# Minibinder variants against a Deinococcus CBS domain-containing protein

The target was a CBS domain-containing protein from Deinococcus.

Target sequence: MLVHELMSAPAVVAPPSLSLPDAAHLMKSRGIRRLPVVDGSRLVGIVTDRDIREALPSKVSSLSPWEATTRLAAVSVQDVMRRSVLTTTADADARDAAHTLLHHRVGALPVIDDAGTVIGLLTVSDVLRDYARPAAAPGAPEARP

Starting binder sequence: SAKAIARFLRNVAILTLYEPELKQSLKDWIEKLEKSGVLPKEDAEAMMKLYEEYYEKFKREKQ

Modelled complex:
Amino acid sequence: MLVHELMSAPAVVAPPSLSLPDAAHLMKSRGIRRLPVVDGSRLVGIVTDRDIREALPSKVSSLSPWEATTRLAAVSVQDVMRRSVLTTTADADARDAAHTLLHHRVGALPVIDDAGTVIGLLTVSDVLRDYARPAAAPGAPEARP
Amino acid sequence: SAKAIARFLRNVAILTLYEPELKQSLKDWIEKLEKSGVLPKEDAEAMMKLYEEYYEKFKREKQ
């Protein structure tokens, strides 16, 4: 089983200059929690919904909503992204890629082609979805409900 | 400006999904401005309505 059979494709990516509120909107509107950050064709990082939550001001802050959100709108994904990103390829063995997710304790691997272009994203959820997939209709007349 | 206010309310609305207390913070801030006379009541109501429209739009968006 190969990575491209499980991955989310095409990848939803963010430019480095994308603001945090805009990244939050992109994640929400596409139903995703992780964005590879791409500068031109080059993968430069990954940002997550946790990174957005951790950038929000403390509840004890005295900032008005105007001040707080104005400051967050000035923060870009490149300011908070993880720059050391493990990757995989479309033709890699999906079990090896799943081992990489577990061994390195990362939630996703950007899938890159020979040019280094991000073409997809393999997540822990993608692997779990395939593992939890109901077996194809069995040849036997009886299957467990 | 009207554009700056709309962008602000949109940003509060999307970020409220990550920090729900932002909704009450916005209400309190607008009420303070209204009571001080800086913000007319009609404008305060329009701001809250626009925020709620953005919030409901973003809340309904999903894959």
């Amino acid at each position: 089983m190969l990575v491209h059979e499980l991955m989310s494709a095409p990848a939803v990516v963010a430019p480095p200059s994308l603001s945090l509120p805009d990244a939050a909107h992109l994640m929400k509107s596409r139903g995703i929690r992780r964005l590879p950050v791409v500068d031109g064709s080059r993968l430069v990082g990954i940002v997550t919904d946790r990174d957005i939550r951790e950038a929000l001001p403390s509840k004890v802050s005295s900032l008005s909503p105007w001040e707080a959100t104005t400051r967050l709108a000035a923060v870009s994904v490149q300011d908070v992204m993880r720059r050391s990103v493990l990757t995989t390829t479309a033709d890699a063995d999906a079990r090896d890629a799943a081992h990489t997710l577990l061994h390195h304790r990362v939630g996703a691997l950007p899938v890159i082609d020979d040019a280094g272009t991000v073409i997809g994203l393999l997540t822990v959820s993608d692997v779990l979805r395939d593992y939890a997939r109901p077996a194809a209709a069995p040849g036997a007349p009886e299957a467990r409900p | 400006s009207a554009k700056a206010i709309a962008r602000f309310l949109r940003n509060v609305a999307i970020l409220t999904l990550y920090e729900p207390e932002l909704k009450q913070s916005l209400k309190d801030w607008i009420e303070k401005l209204e009571k001080s006379g800086v913000l007319p009541k009609e404008d305060a109501e329009a701001m809250m309505k626009l925020y709620e429209e953005y919030y409901e739009k973003f809340k309904r968006e999903k894959q």

Nothing was measured in a lab: the structures were computed, and each effect was judged by how a prediction model rated the interface.

## E21D

The mutation E21D, in the binder's second helix, was predicted to be harmless, and the starting design remained the current lead. E21 had no consistent partner on the target, and the shorter aspartate only grazed target K59. Keeping the negative charge at such a peripheral position probably changed little that mattered.

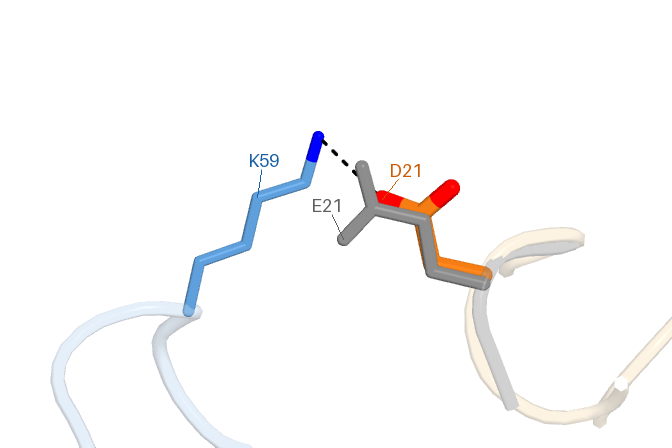
E21D beside target K59, with the old side chain in gray, the new one in orange and target residues in blue. Only one of the repeated predictions is pictured each time, with dashes for its possible hydrogen bonds; only those that persist from model to model count as bonds in the text.

## E19Y

E19Y, in the loop after the binder's first helix, scored below the current lead and was dropped. The glutamate had made only glancing contact with target L56. With tyrosine, the binder could not be placed reliably, so no new contacts explain the result. A bulky ring may have suited this loop less well than an acidic side chain.

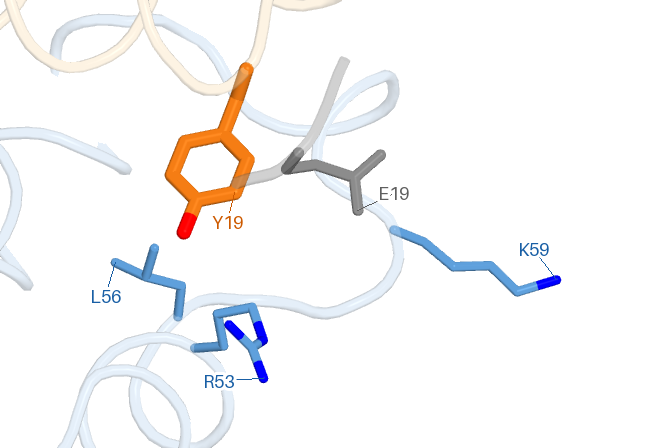
E19Y with target residues R53, L56 and K59.

## K62R

The K62R variant, altered near the end of the binder's third helix, scored level with the current lead and was not kept. Lysine had brushed target K28 and S29, whereas arginine rested against target G31. Binder L15 also picked up a contact with target L56. One long, positive side chain had replaced another, and the added contacts brought no evident benefit.

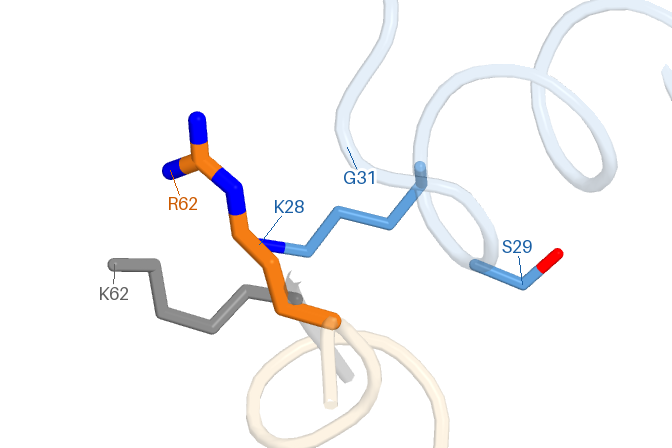
K62R near target K28, S29 and G31.

## Y18N

Y18N, in the binder's first helix, was predicted to be very harmful and was discarded. The tyrosine had packed against target A24, D49, I52 and R53, bridging separate helical segments. The asparagine variant had no dependable placement on the target. A short polar amide probably could not fill the space that the aromatic ring had occupied.

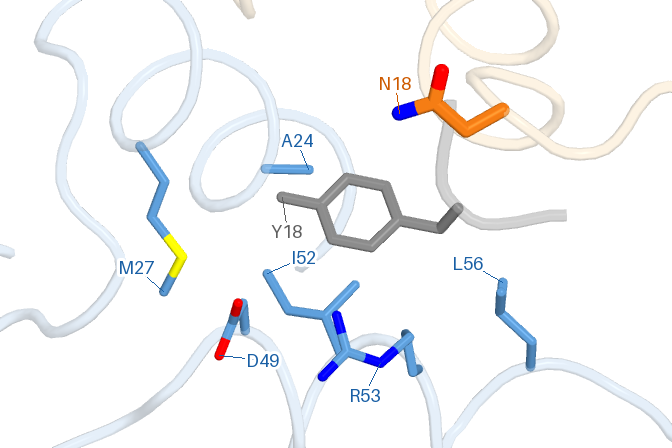
Y18N laid onto the earlier design's pose, among target A24, M27, D49, I52, R53 and L56.

## R10P

With R10P in its first helix, the binder scored below the current lead, which stayed in place. R10 had formed a salt bridge with target D22 and a hydrogen bond to target H25, and the variant's position on the target was uncertain. Proline's side chain can make neither interaction. It also lacks the backbone NH that helices use for hydrogen bonding, so it may have disturbed the helix too.

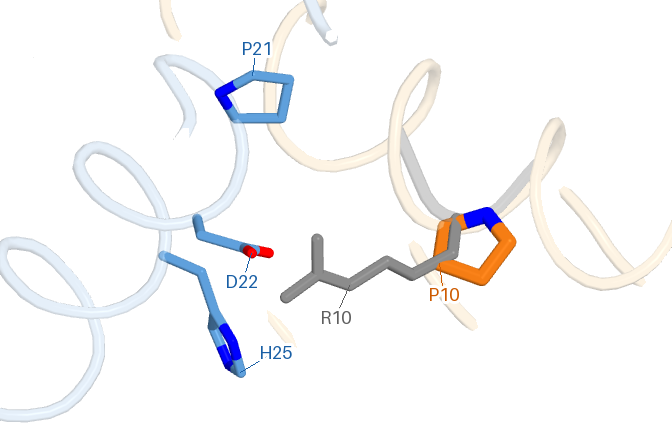
R10P alongside target P21, D22 and H25.

## W29Y

W29Y, in the binder's second helix, was predicted to be harmless but was not carried forward. Tryptophan had lain against target P65 and W66. Tyrosine kept both contacts and added target S64, while binder L15 again reached target L56. Aromatic rings pack well on proline and tryptophan, and either ring appeared adequate for this patch.

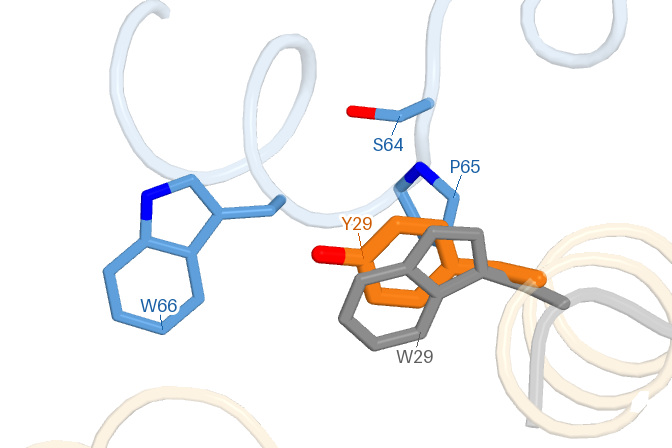
W29Y with target S64, P65 and W66.

## E19D

The binder loop mutation E19D scored about the same as the current lead and was left out. Aspartate skimmed target L56 just as glutamate had, and the contact between binder L15 and target L56 appeared once more. Taken with E19Y, this suggested that the loop tolerated a shorter acid more readily than a large aromatic residue.

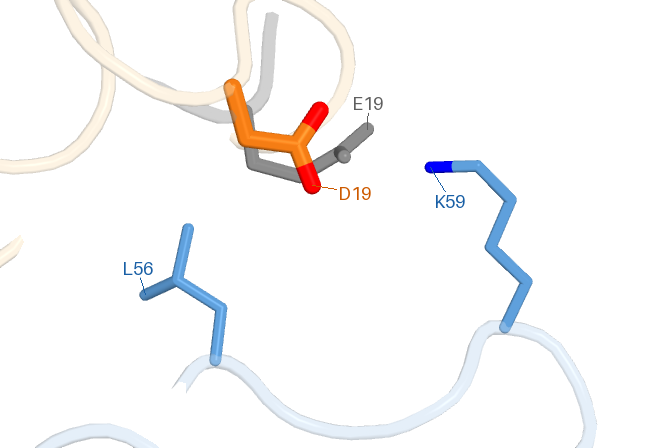
E19D near target L56 and K59.

## K62S

K62S, in the binder's third helix, was predicted to be helpful, and this variant became the current lead. Where lysine had only brushed target K28 and S29, serine sat against K28. Elsewhere, binder Y18 gained a contact with target K28 and binder L15 with target L56, while binder I14 and L15 lost theirs with target P21.

A small, neutral residue may have let target K28 settle against the binder without a like charge beside it. The L56 contact was an unlikely explanation alone, since it had also appeared in variants that made no difference.

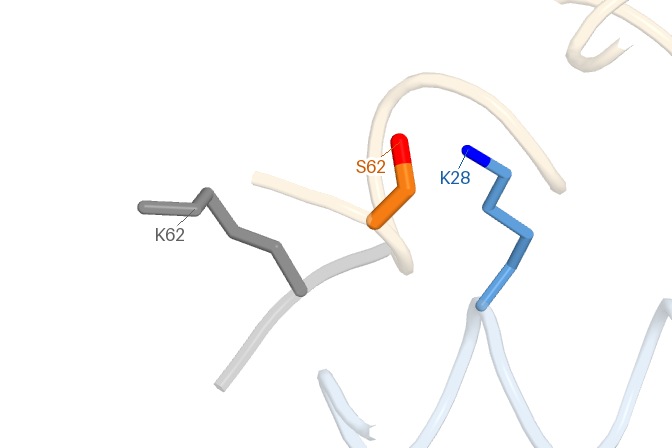
K62S beside target K28.

## S62W

S62W, at the same binder position, scored far below the current lead, so serine was retained. Serine had fitted against target K28, but the tryptophan variant yielded no trustworthy arrangement of the complex. Lysine and arginine can bend away from a tight spot, whereas a broad, rigid indole may have had nowhere to go.

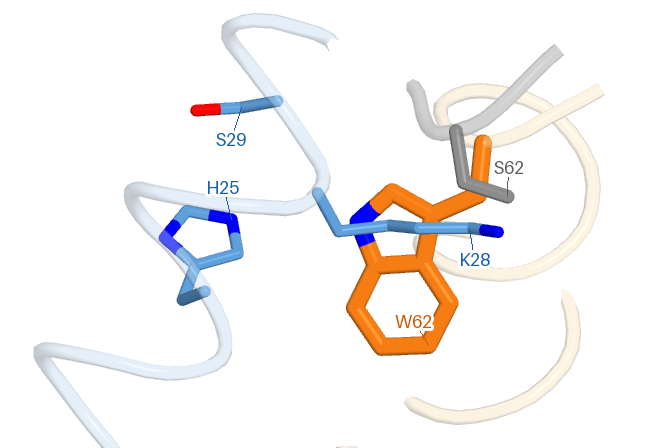
S62W with target H25, K28 and S29.

## I5F

Early in the binder's first helix, I5F was predicted to be harmful and was not adopted. Isoleucine had only just reached target W66, and phenylalanine packed against it more fully. Pairing aromatic rings often looks attractive, but here the fuller contact came with a poorer result, which the contacts did not explain.

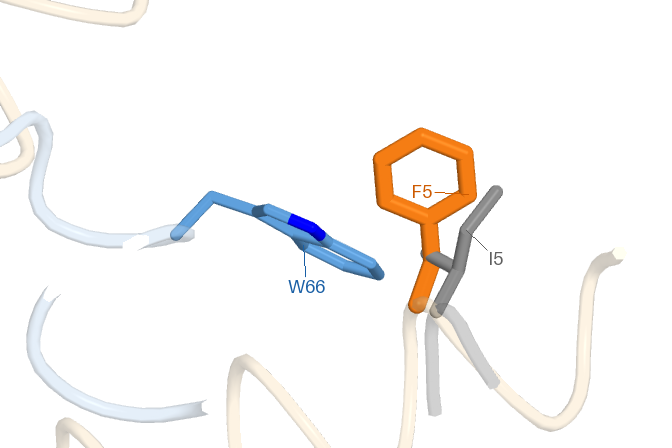
I5F next to target W66.

## I14V

The I14V variant, changed in the binder's first helix, scored below the current lead and was set aside. Isoleucine had contacted target A24, H25 and K28. Valine kept A24 and H25 but touched target P21 in place of K28. Both side chains are hydrophobic and branched near the backbone, so the reach of isoleucine's extra carbon probably mattered along this target helix.

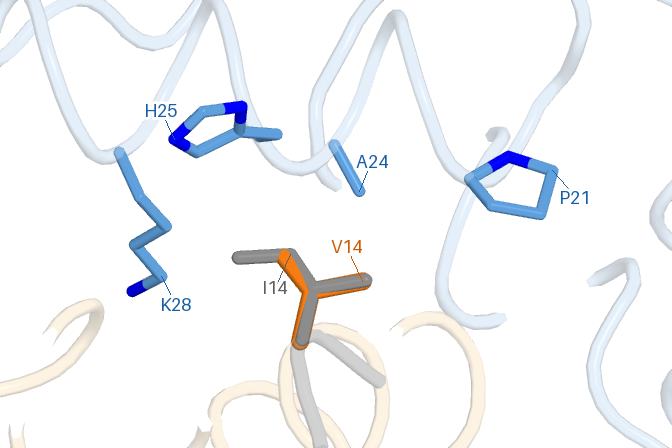
I14V among target P21, A24, H25 and K28.

## R10T

R10T, in the binder's first helix, was predicted to be strongly harmful, and arginine stayed. Threonine made no lasting contact with the target, giving up the salt bridge to D22 and the hydrogen bond to H25. Binder F8 and N11 also lost contact with target T69. Since both threonine and proline fared poorly here, the likely common cause was the loss of arginine's length and charged tip.

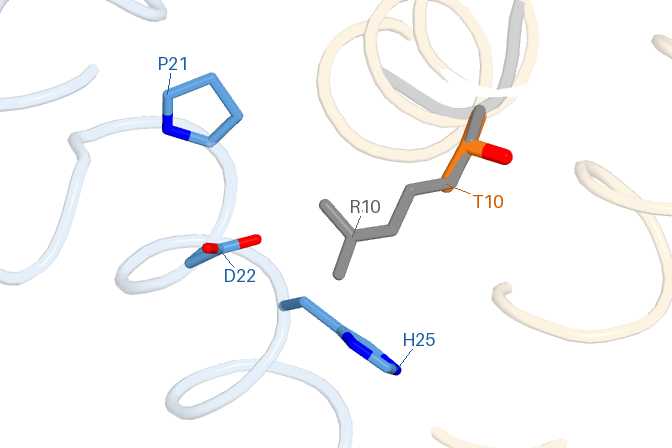
R10T with target P21, D22 and H25.

## I5W

The binder carrying I5W in its first helix scored below the current lead and was not pursued. Tryptophan lay against target W66, which isoleucine had merely grazed. Binder L15 gained a contact with target T69 while binder N11 lost one, and binder E21 lost a contact with target K59. As with phenylalanine, a large ring may have shifted how the helix sat, though the contacts did not establish this.

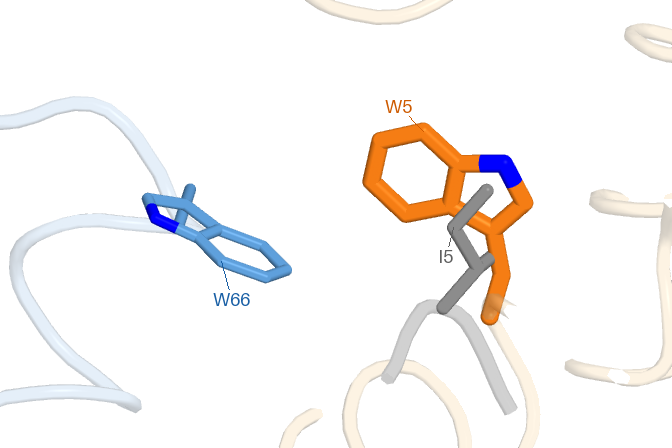
I5W beside target W66.

## Y18F

Y18F, in the binder's first helix, scored above the current lead and was carried forward with K62S. In the preceding lead, tyrosine had packed against target A24, K28, D49, I52 and R53 and formed a hydrogen bond to the backbone of A24. Phenylalanine kept all of that packing without the bond.

Together with Y18N, this pointed to the ring as the useful part of the side chain. Burying a hydroxyl costs its interactions with water, and the hydrogen bond may not have repaid that cost.

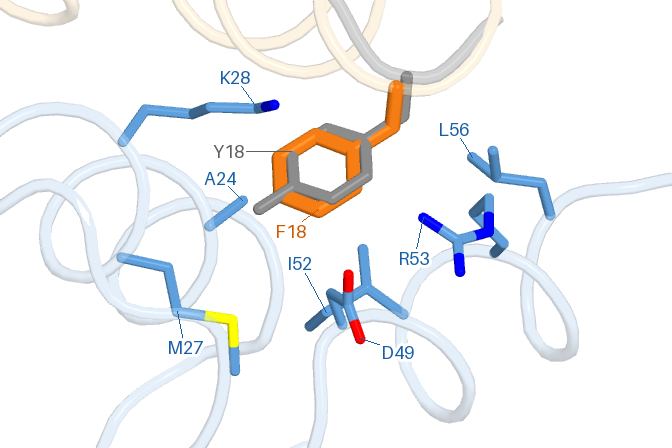
Y18F among target A24, M27, K28, D49, I52, R53 and L56.

## L17Q

The neighboring binder mutation L17Q was predicted to be very harmful and was rejected. Leucine and glutamine both lay against target K28, although binder I14 lost its own contact with that lysine in the variant. So modest a change in contacts did not account for the size of the effect. Leucine may have covered the lysine's hydrocarbon stem better than a polar amide could.

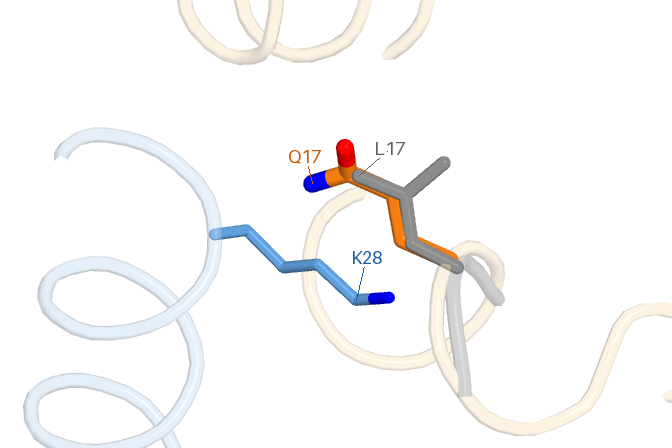
L17Q next to target K28.

## I14E

I14E, in the binder's first helix, scored far below the current lead, and isoleucine was kept. In this lead, I14 rested on target P21, A24, H25 and K28. With glutamate, the model could not settle on a binding arrangement. A charge in this packed position, near the target's acidic D22, was probably much harder to accommodate than the smaller but still hydrophobic valine.

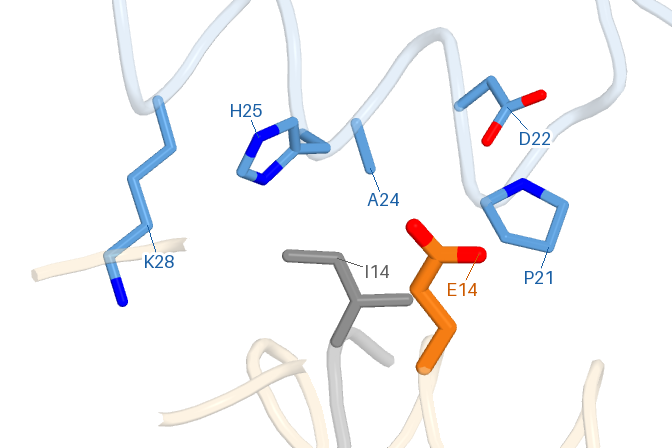
I14E with target P21, D22, A24, H25 and K28.

## V12Y

V12Y, also in the binder's first helix, was predicted to be helpful and joined K62S and Y18F in the current lead. Valine had contacted target T69, whereas tyrosine lay against target P65. Binder I5 also came to pack against target W66. An aromatic face is a good partner for a proline ring, so the larger side chain plausibly improved the fit over this part of the target.

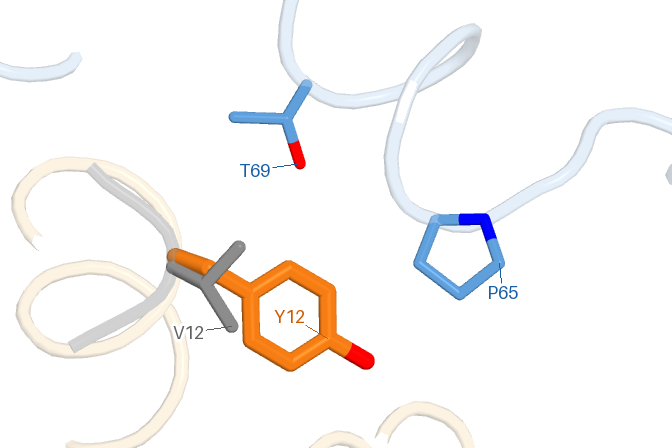
V12Y near target P65 and T69.

## N11M

With N11M in the first helix, the binder scored far below the current lead, and the mutation was dropped. Asparagine had sat against target P21. Methionine touched both L20 and P21 on the target, but the binder adopted a different pose. The longer side chain may not have fitted the original arrangement, so its extra hydrophobic contact was no simple addition to the existing interface.

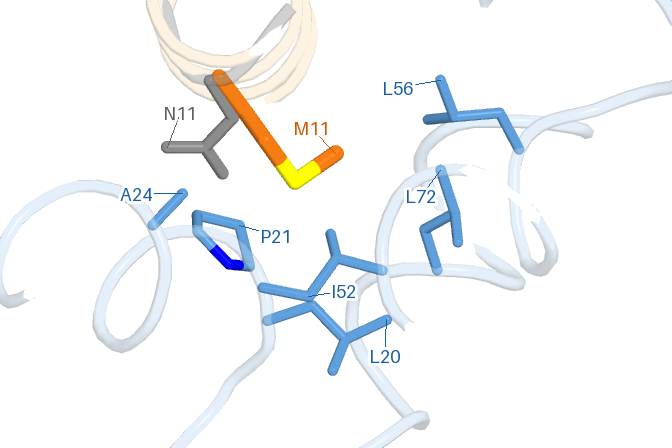
N11M with the old binder laid onto the new pose, showing target L20, P21, A24, I52, L56 and L72.

## N11T

N11T, at the same binder position, was predicted to be harmful, leaving the current lead unchanged. Threonine kept asparagine's contact with target P21 and added target T69, but the salt bridge between binder R10 and target D22 disappeared. Branching close to the backbone may have nudged the helix enough to break that pair, a cost consistent with the R10 variants.

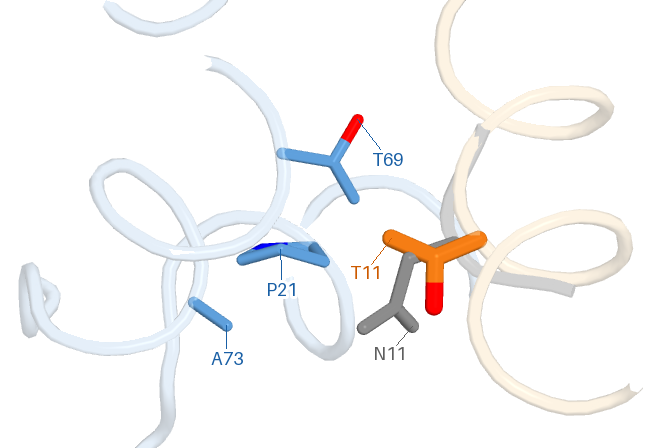
N11T with target P21, T69 and A73.

## The design with V12Y, Y18F and K62S

The best design overall combined V12Y, Y18F and K62S. It scored far above the starting design, and its interface was predicted with confidence.

Final binder sequence: SAKAIARFLRNYAILTLFEPELKQSLKDWIEKLEKSGVLPKEDAEAMMKLYEEYYEKFKRESQ

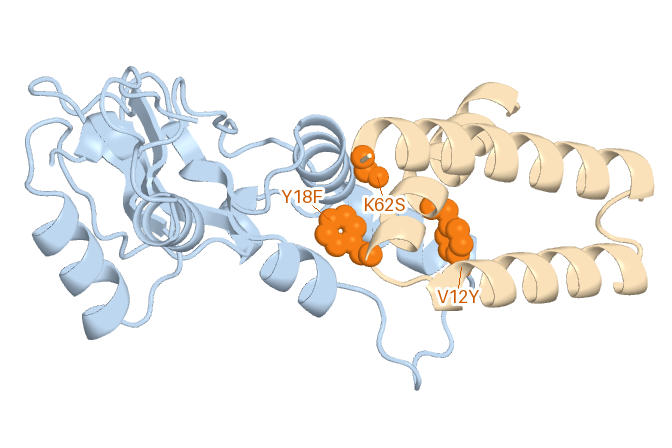
The whole final complex, with the target in pale blue, the binder in pale orange and the side chains that differ from the start as orange spheres.

## What the predictions favored

The binder's first helix carried most of the modelled interface. The predictions favored an aromatic ring at binder position 18, against target A24, K28, D49, I52 and R53, with phenylalanine preferred to tyrosine. Beside it they favored hydrophobic residues: isoleucine at 14, over target A24 and H25, and leucine at 17, against target K28. Arginine at 10 supplied the polar links to target D22 and H25, and asparagine at 11 did better than either replacement.

Around target P65 and W66, the predictions favored tyrosine over valine at binder position 12 and isoleucine over larger rings at 5, while accepting tryptophan or tyrosine at 29. At binder position 62, next to target K28, a small serine did best. Either acidic residue served at the peripheral binder positions 19 and 21. Binder F8, L15, F58 and E61 also contacted the target, but their preferences were untested.

The changes to avoid, as judged by these predictions, were polar or charged replacements at binder positions 14, 17 and 18, shortening I14, removing R10, methionine or threonine at 11, and bulky aromatic residues at 5, 19 or 62.